The target is a proteinase inhibitor from Mesangiospermae, and the sequence shown may be only one domain of it.

Target sequence: MSGCPVGKNSWPELVGKDGEGAKTTIERENSNVDAIVLLDGTPVTRDFRCDRVWVWVDSNGHVVRPPTIG

Starting nanobody sequence, with residues numbered in order along the chain: EVQLAESGGGLVEPGGSLRLSCAASGRTDRIYQMGWGRQAPGKQRELVATITRRGNTDYVDSVKGRFTISRDNAKNTVYLQMNSLKPEDTAVYYCNALVPTPTGIAKYSWGQGTQVTVSS

Here is the predicted structure of the unmutated complex.
Amino acid sequence: MSGCPVGKNSWPELVGKDGEGAKTTIERENSNVDAIVLLDGTPVTRDFRCDRVWVWVDSNGHVVRPPTIG
Amino acid sequence: EVQLAESGGGLVEPGGSLRLSCAASGRTDRIYQMGWGRQAPGKQRELVATITRRGNTDYVDSVKGRFTISRDNAKNTVYLQMNSLKPEDTAVYYCNALVPTPTGIAKYSWGQGTQVTVSS
Repeated sequence: MSGCPVGKNSWPELVGKDGEGAKTTIERENSNVDAIVLLDGTPVTRDFRCDRVWVWVDSNGHVVRPPTIG
Repeated sequence: EVQLAESGGGLVEPGGSLRLSCAASGRTDRIYQMGWGRQAPGKQRELVATITRRGNTDYVDSVKGRFTISRDNAKNTVYLQMNSLKPEDTAVYYCNALVPTPTGIAKYSWGQGTQVTVSS
């Protein structure tokens, strides 16, 4: 459970969409986060952050997991 | 393209302190976050500390309370203040930056590394 401010914190509707388009949508819908597009499997820190959304994509650039604040 | 140059490594006694610096140059306006990783002999590289462009920081548990990452935006430089150093902190320390590629998919850029040795 995060201690983040209330607001939209997950974008399951973006699975299958283009990663760059998903980033644009996320940052439009929550101006407090940076959405960062990464190839699925890229190493990242295990921290939790309220100002970040990882956008995991396949080799074709399509979102493979629901983008979520963390 | 981002270039990273580390400095500040050296030999220090247990309990001592060092401050590492990492100067970023090139397309620094696109950096999502910067940080430090380290690689000890015979081990895999691990992420140690990060600082986001919004200023939020995080650390691996083994260094919390001892290491502090900070940034000087005017110089495009991040620092790692390492206090209460232990022999197990001995490693090559690498600066990193998470940057977008032309396709929009972000990747890490890594520096050349600076050796930190903690030994009595």

The structures and the changes in binding described here are a computational model's predictions, not laboratory observations.

## Variant 1: R53Q

Q: R53 sits in CDR2 of the nanobody, where it makes only slight contact with the target's D34. The substitution R53Q removes its positive charge but keeps a polar side chain. What happens to predicted binding?

A: It is essentially unchanged, so the parent sequence keeps R53. Q53 has no steady contact with the target, while nearby T52 now rests against target R49 and I105 against target V37. R53 had little contact to lose, which may be why the swap costs so little.

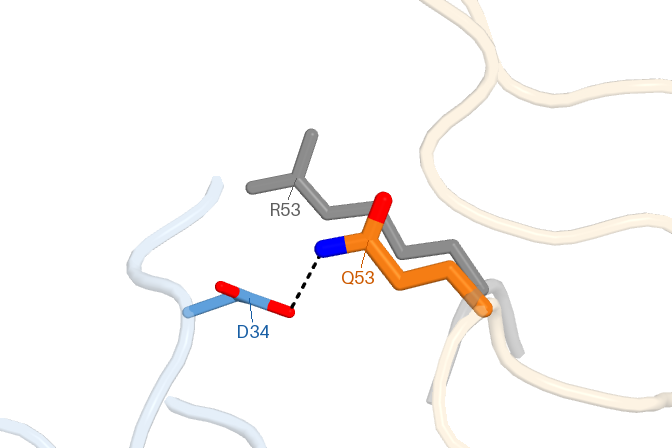
Close-up of R53Q, with the old side chain in gray, the new one in orange and target residue D34 in blue. Only one of the repeated predictions is pictured each time, with dashes for its possible hydrogen bonds; only those that persist from model to model count as bonds in the text.

## Variant 2: R54E

Q: The next CDR2 residue, R54, does more. It forms a salt bridge with target D34 and lies against target D51. R54E reverses its charge. How much does that matter?

A: The substitution is predicted to be roughly neutral, and R54 stays in the parent sequence. E54 now places a negative charge near two others, D34 and D51. That would normally be unfavorable, so the contacts do not explain why the prediction holds steady.

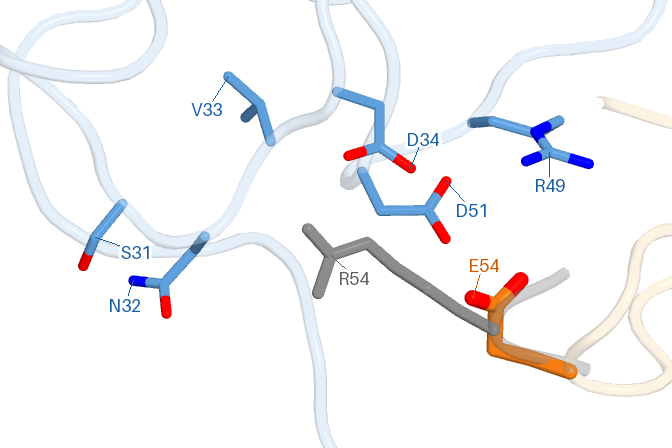
Close-up of R54E, with target residues S31, N32, V33, D34, R49 and D51.

## Variant 3: Y108D

Q: In CDR3, Y108 lies against target T42, and its side chain hydrogen-bonds to the backbone of target P43. Y108D replaces a large aromatic residue with a small, charged one. Can aspartate take over?

A: This variant comes out behind in the prediction, so Y108 is kept. The model gives no placement of D108 reliable enough to read contacts from. A likely reason is the loss of the broad aromatic ring, which aspartate cannot replace.

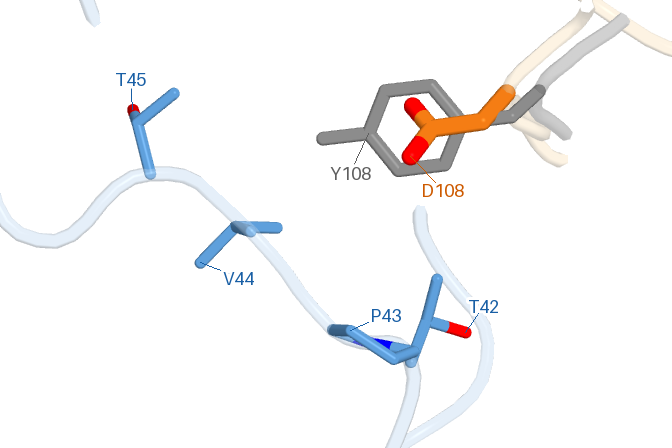
Close-up of Y108D, with target residues T42, P43, V44 and T45.

## Variant 4: N56S

Q: N56, in CDR2, hydrogen-bonds to target R49 and D51 and also lies against R49. N56S keeps a polar side chain but shortens it. Is the smaller residue enough?

A: Predicted binding is stronger, and S56 joins the parent sequence. S56 hydrogen-bonds to R49 through both its backbone and its side chain. Neighboring T52 gains contact with R49 and D51, including a hydrogen bond to D51, although L47 loses contact with target V44 and Y108 loses its hydrogen bond to P43. The smaller side chain may let this part of CDR2 settle better against R49 and D51.

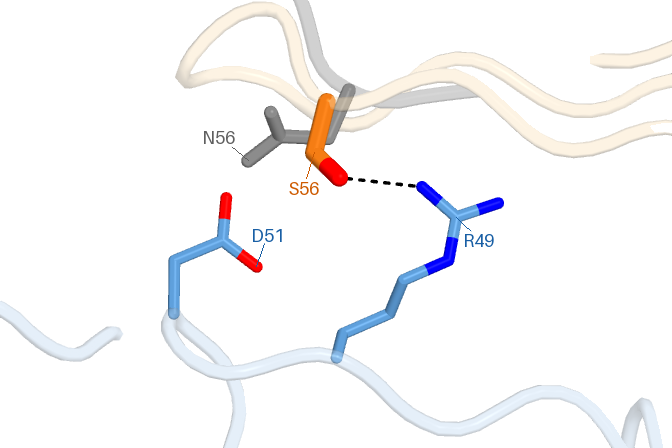
Close-up of N56S, with target residues R49 and D51.

## Variant 5: R54L with K107I

Q: In the new parent sequence, R54 touches target N32, V33, D34 and D51, with a salt bridge to D34 and a hydrogen bond to the backbone of V33. K107, in CDR3, has no steady target contact. What if both become greasy, through R54L and K107I?

A: Predicted affinity barely moves, and neither substitution is carried forward. L54 keeps contact with V33 and D51 but cannot form the salt bridge, and I107 still finds no steady partner. The pair was tested together, so one change could be masking the other.

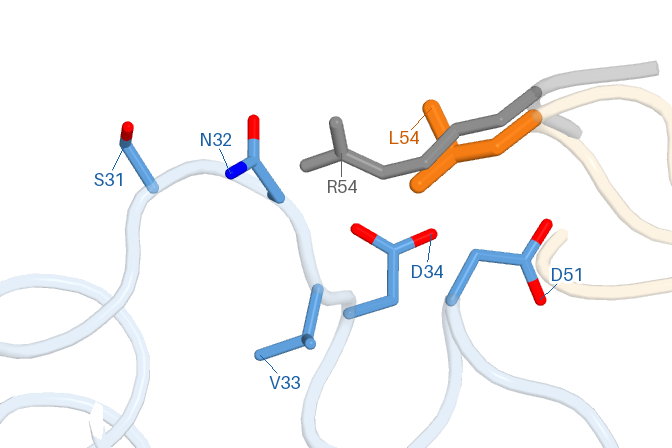
Close-up of R54L, with target residues S31, N32, V33, D34 and D51.

## Variant 6: S56V with I105Q

Q: S56 hydrogen-bonds to target R49 through backbone and side chain. I105, in CDR3, sits against the target's hydrophobic L38, L39 and V57. S56V removes a polar group, while I105Q introduces one. Does the interface tolerate the exchange?

A: The pair is predicted to be strongly deleterious, and the parent sequence stands. Neither new residue is placed reliably. Both swaps put the wrong polarity beside their neighbors, which may explain the drop, but the two effects cannot be separated.

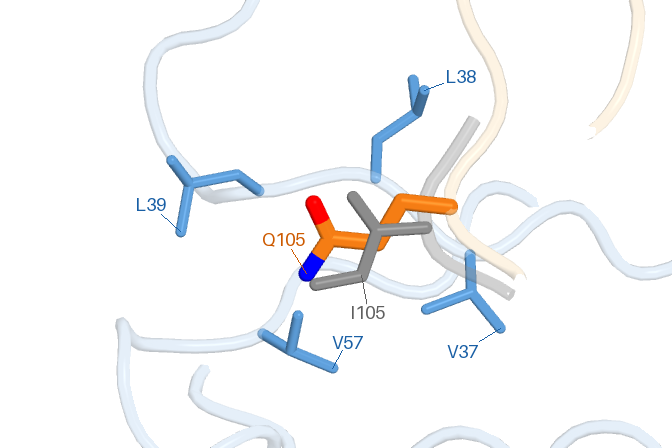
Close-up of I105Q, with target residues V37, L38, L39 and V57.

## Variant 7: Y32W with Y108L

Q: Y32, in CDR1, hydrogen-bonds to target K23 and lies against target I36. Y108 now rests on target V44. Y32W enlarges one aromatic residue, and Y108L replaces the other with an aliphatic one. Would the added bulk and grease help?

A: The double variant falls far behind in the prediction, so both tyrosines stay. The model offers no dependable position for W32 or L108. Both substitutions discard a tyrosine hydroxyl, a plausible but unproven cause, and the blame cannot be divided between them.

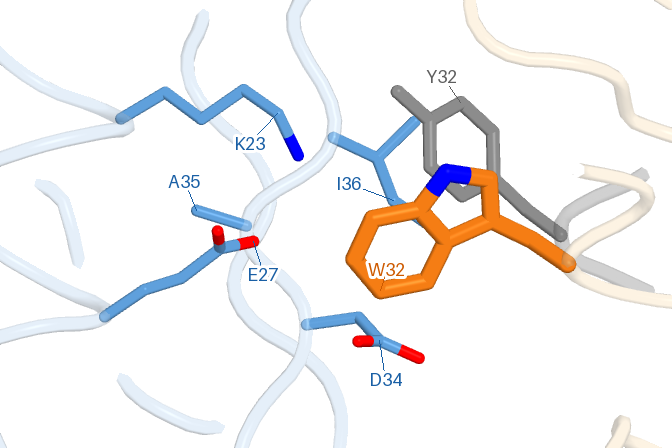
Close-up of Y32W, laid onto the earlier design's pose, with target residues K23, E27, D34, A35 and I36.

## Variant 8: S56G

Q: S56 still hydrogen-bonds to target R49 through backbone and side chain. S56G strips the side chain away altogether. How much is that side chain worth?

A: Very little, it seems: predicted binding is about the same, and S56 remains. G56 only brushes R49, and T52 loses its contacts against R49 and D51. Why these losses carry no visible penalty is not clear from the contacts.

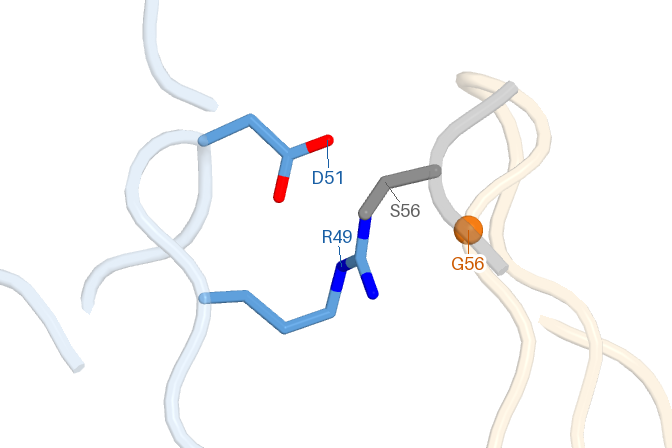
Close-up of S56G, with target residues R49 and D51.

## Variant 9: P100R

Q: P100, in CDR3, has no steady contact with the target. P100R introduces a long, positively charged side chain. Can it find a partner?

A: The substitution is predicted to be beneficial, and R100 enters the parent sequence. It forms a salt bridge with E20, on a helix of the target. Pairing opposite charges where there was no contact before is the likely source of the gain.

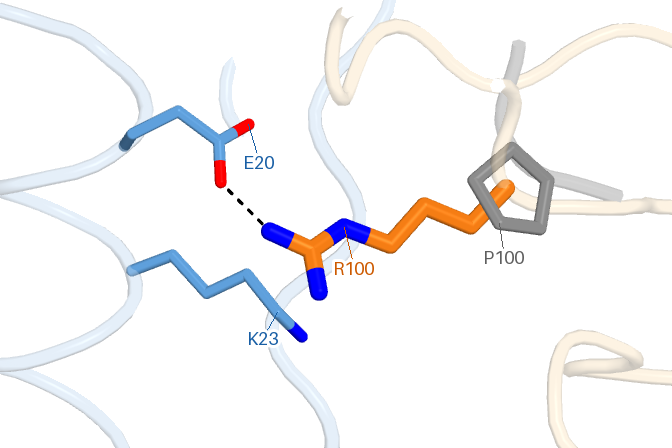
Close-up of P100R, with target residues E20 and K23.

## Variant 10: I105L with A106M

Q: I105 lies against target L38 and V57, and A106 pairs backbone to backbone with target V37. I105L changes only the shape of a hydrophobic residue, while A106M adds considerable bulk. Does the stretch accept both?

A: Together they are expected to reduce affinity sharply, so I105 and A106 are retained. No trustworthy placement emerges for L105 or M106. Since both new residues are still hydrophobic, size and shape are the likelier problem, though which substitution does the harm is unknown.

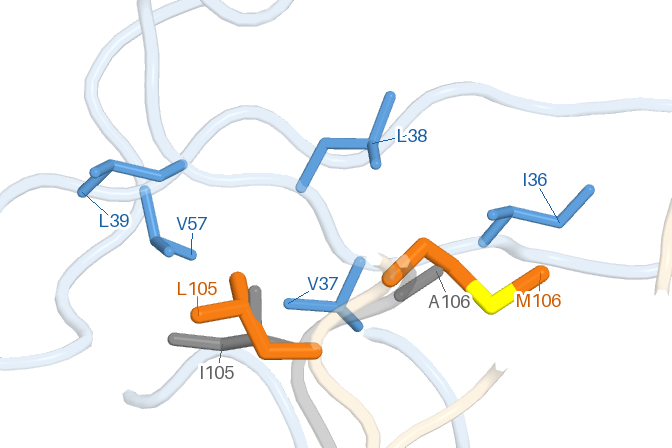
Close-up of I105L and A106M, with target residues I36, V37, L38, L39 and V57.

## Variant 11: S56Q with Y108Q

Q: S56 hydrogen-bonds to target R49, and Y108 makes light contact with target P43, V44 and T45. S56Q and Y108Q install longer and flatter polar side chains, respectively, in place of a small one and an aromatic one. Is polarity alone sufficient?

A: Predicted binding is weaker, and the parent sequence is unchanged. Q56 shifts to the backbone of target C50 and lies against D51, giving up R49. Q108 grazes only P43, and I105 loses contact with V57. Losing the aromatic ring at 108 may contribute, but the pair does not isolate it.

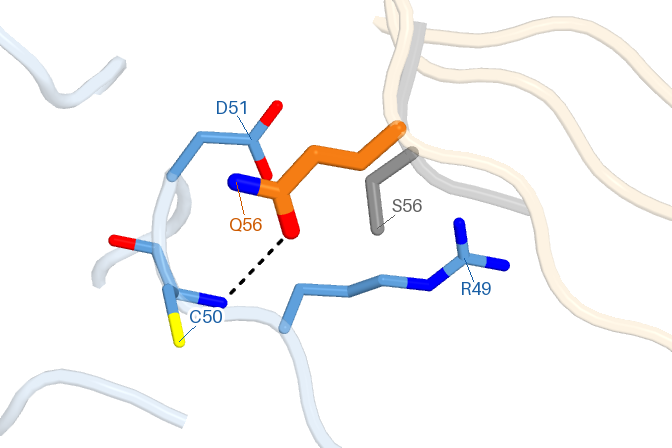
Close-up of S56Q, with target residues R49, C50 and D51.

## Variant 12: T50F with R100S

Q: T50, in CDR2, lightly touches target T45, D47 and R49, while R100 holds its salt bridge with target E20. T50F brings in a large aromatic residue, and R100S removes the charge. What does the combination do?

A: It comes out far behind in the prediction, leaving T50 and R100 in place. Neither replacement is positioned with any confidence. Serine cannot form the salt bridge to E20, which may account for part of the loss; the share due to F50 is unresolved.

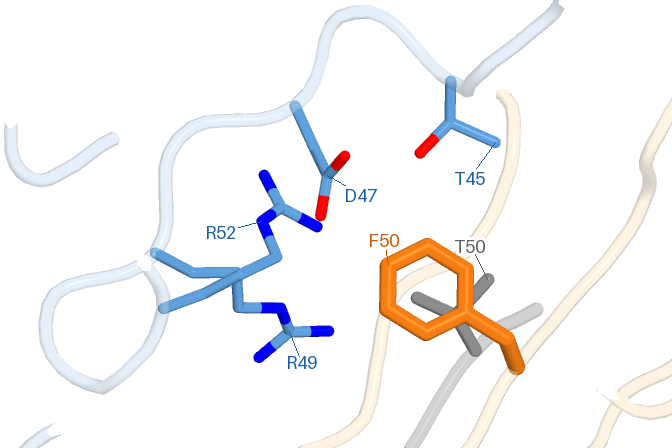
Close-up of T50F, with target residues T45, D47, R49 and R52.

## Variant 13: S56D

Q: S56 hydrogen-bonds to target R49. S56D offers that arginine a negative charge, but target D51 is also nearby. Which neighbor prevails?

A: Predicted affinity drops steeply, and S56 stays. D56 keeps a backbone hydrogen bond to R49 but sits close to D51. R54 also loses contacts with V33 and D34, and D58 loses one with R49. Repulsion between D56 and D51 is a reasonable explanation.

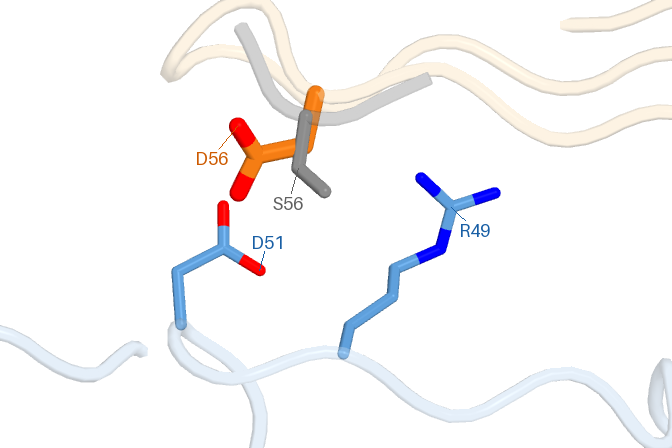
Close-up of S56D, with target residues R49 and D51.

## Variant 14: D58S

Q: D58, in CDR2, has mixed surroundings: it forms a salt bridge with target R49 yet lies against target D47, which has the same charge. D58S makes the position neutral. Is that a gain or a loss?

A: Neither, as predicted binding stays level and D58 is kept for now. S58 touches D47 but no longer R49. Relief from one charge clash and loss of one salt bridge may roughly cancel.

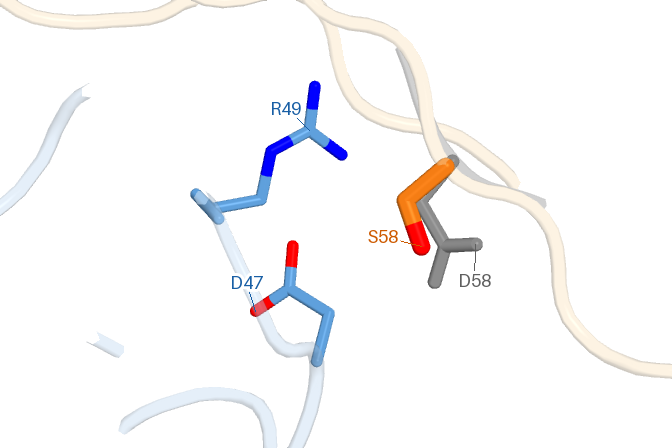
Close-up of D58S, with target residues D47 and R49.

## Variant 15: I51W with D58S

Q: D58S returns, this time with I51W. D58 has the same mixed contacts as before, and I51, also in CDR2, has no steady contact with the target. Does the company change the result?

A: This variant comes out ahead, and both W51 and S58 join the parent sequence. S58 hydrogen-bonds to D47 and touches R49, Y32 gains contact with D34, and S56 gains a hydrogen bond to D51. D58S alone showed no gain, so I51W appears to matter, at least in combination. W51 itself has no steady target contact, so any effect is probably indirect.

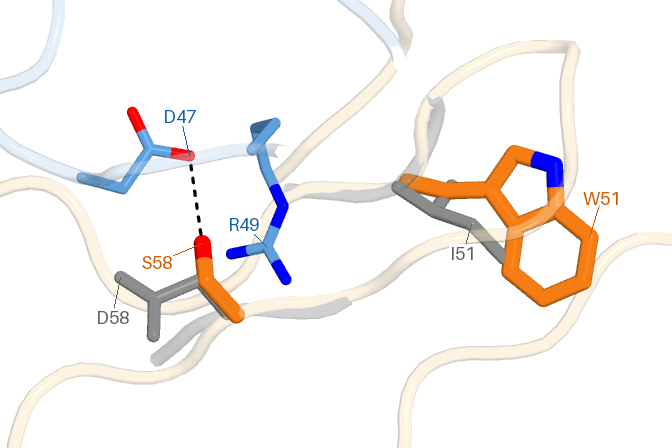
Close-up of D58S and I51W, with target residues D47 and R49.

## Variant 16: T52S with T101G

Q: T52, in CDR2, hydrogen-bonds to target D51 and lies against it. T101, in CDR3, has no steady target contact. T52S trims a methyl group, and T101G removes a side chain. Can less material do more?

A: The pair is expected to enhance affinity, and both substitutions are carried forward. S52 keeps the hydrogen bond to D51. T50 gains a hydrogen bond to R49, as does the backbone of S56, while the backbone of T57 loses one. A smaller residue at 52 may ease this rearrangement, but the contribution of G101 is not isolated.

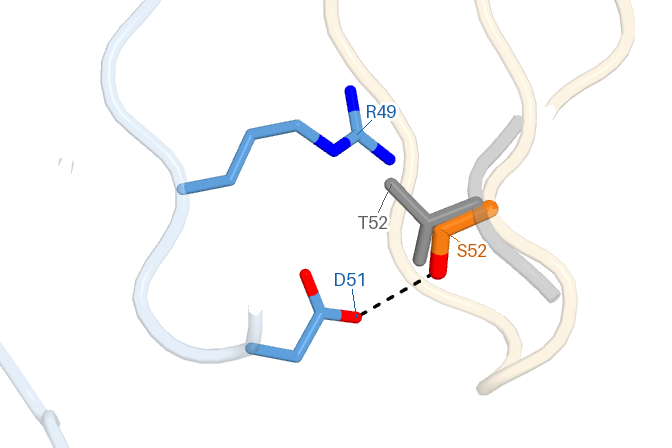
Close-up of T52S, with target residues R49 and D51.

## What this target wants

The overall best design is this last one, carrying I51W, T52S, N56S, D58S, P100R and T101G. Its predicted binding is far stronger than the starting design's, though the model is only moderately confident in the interface.

Final nanobody sequence: EVQLAESGGGLVEPGGSLRLSCAASGRTDRIYQMGWGRQAPGKQRELVATWSRRGSTSYVDSVKGRFTISRDNAKNTVYLQMNSLKPEDTAVYYCNALVRGPTGIAKYSWGQGTQVTVSS

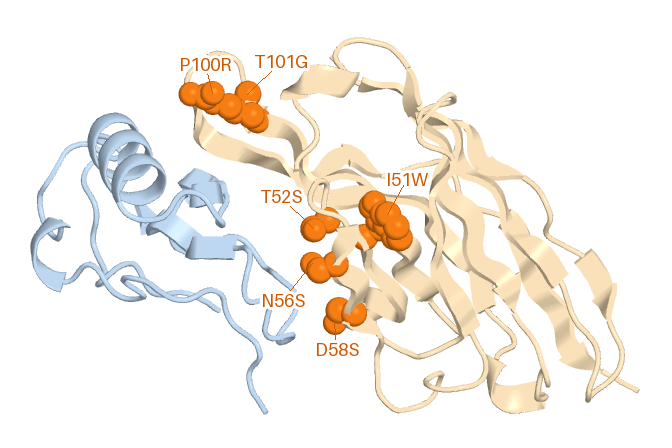
The whole final complex, with the target in pale blue, the binder in pale orange and the side chains that differ from the start as orange spheres.

In CDR2, the predictions favor small, neutral residues facing target D47, R49 and D51. At 56, serine does better than asparagine, glycine matches serine, and aspartate is strongly disfavored; valine and glutamine appear only in losing pairs. Serine at 58 helps alongside W51 but not alone, and serine at 52 belongs to a winning pair. Arginine at 54 makes many contacts, yet glutamate there, or leucine alongside K107I, changes little, so its charge does not look essential.

In CDR3, a positive charge at 100 is favored to meet target E20. Tyrosine at 108 is the safest choice: aspartate is worse alone, and leucine and glutamine appear only in weaker pairs. Isoleucine at 105, against the hydrophobic L38, and the small alanine at 106, paired with the backbone of V37, are also best kept, though their replacements were tested only in combination. The same caution applies to Y32 in CDR1, which reaches K23, D34 and I36.

Above all, the predictions advise against adding negative charge beside D51 at position 56, and give no support for adding bulk at 50 or 106.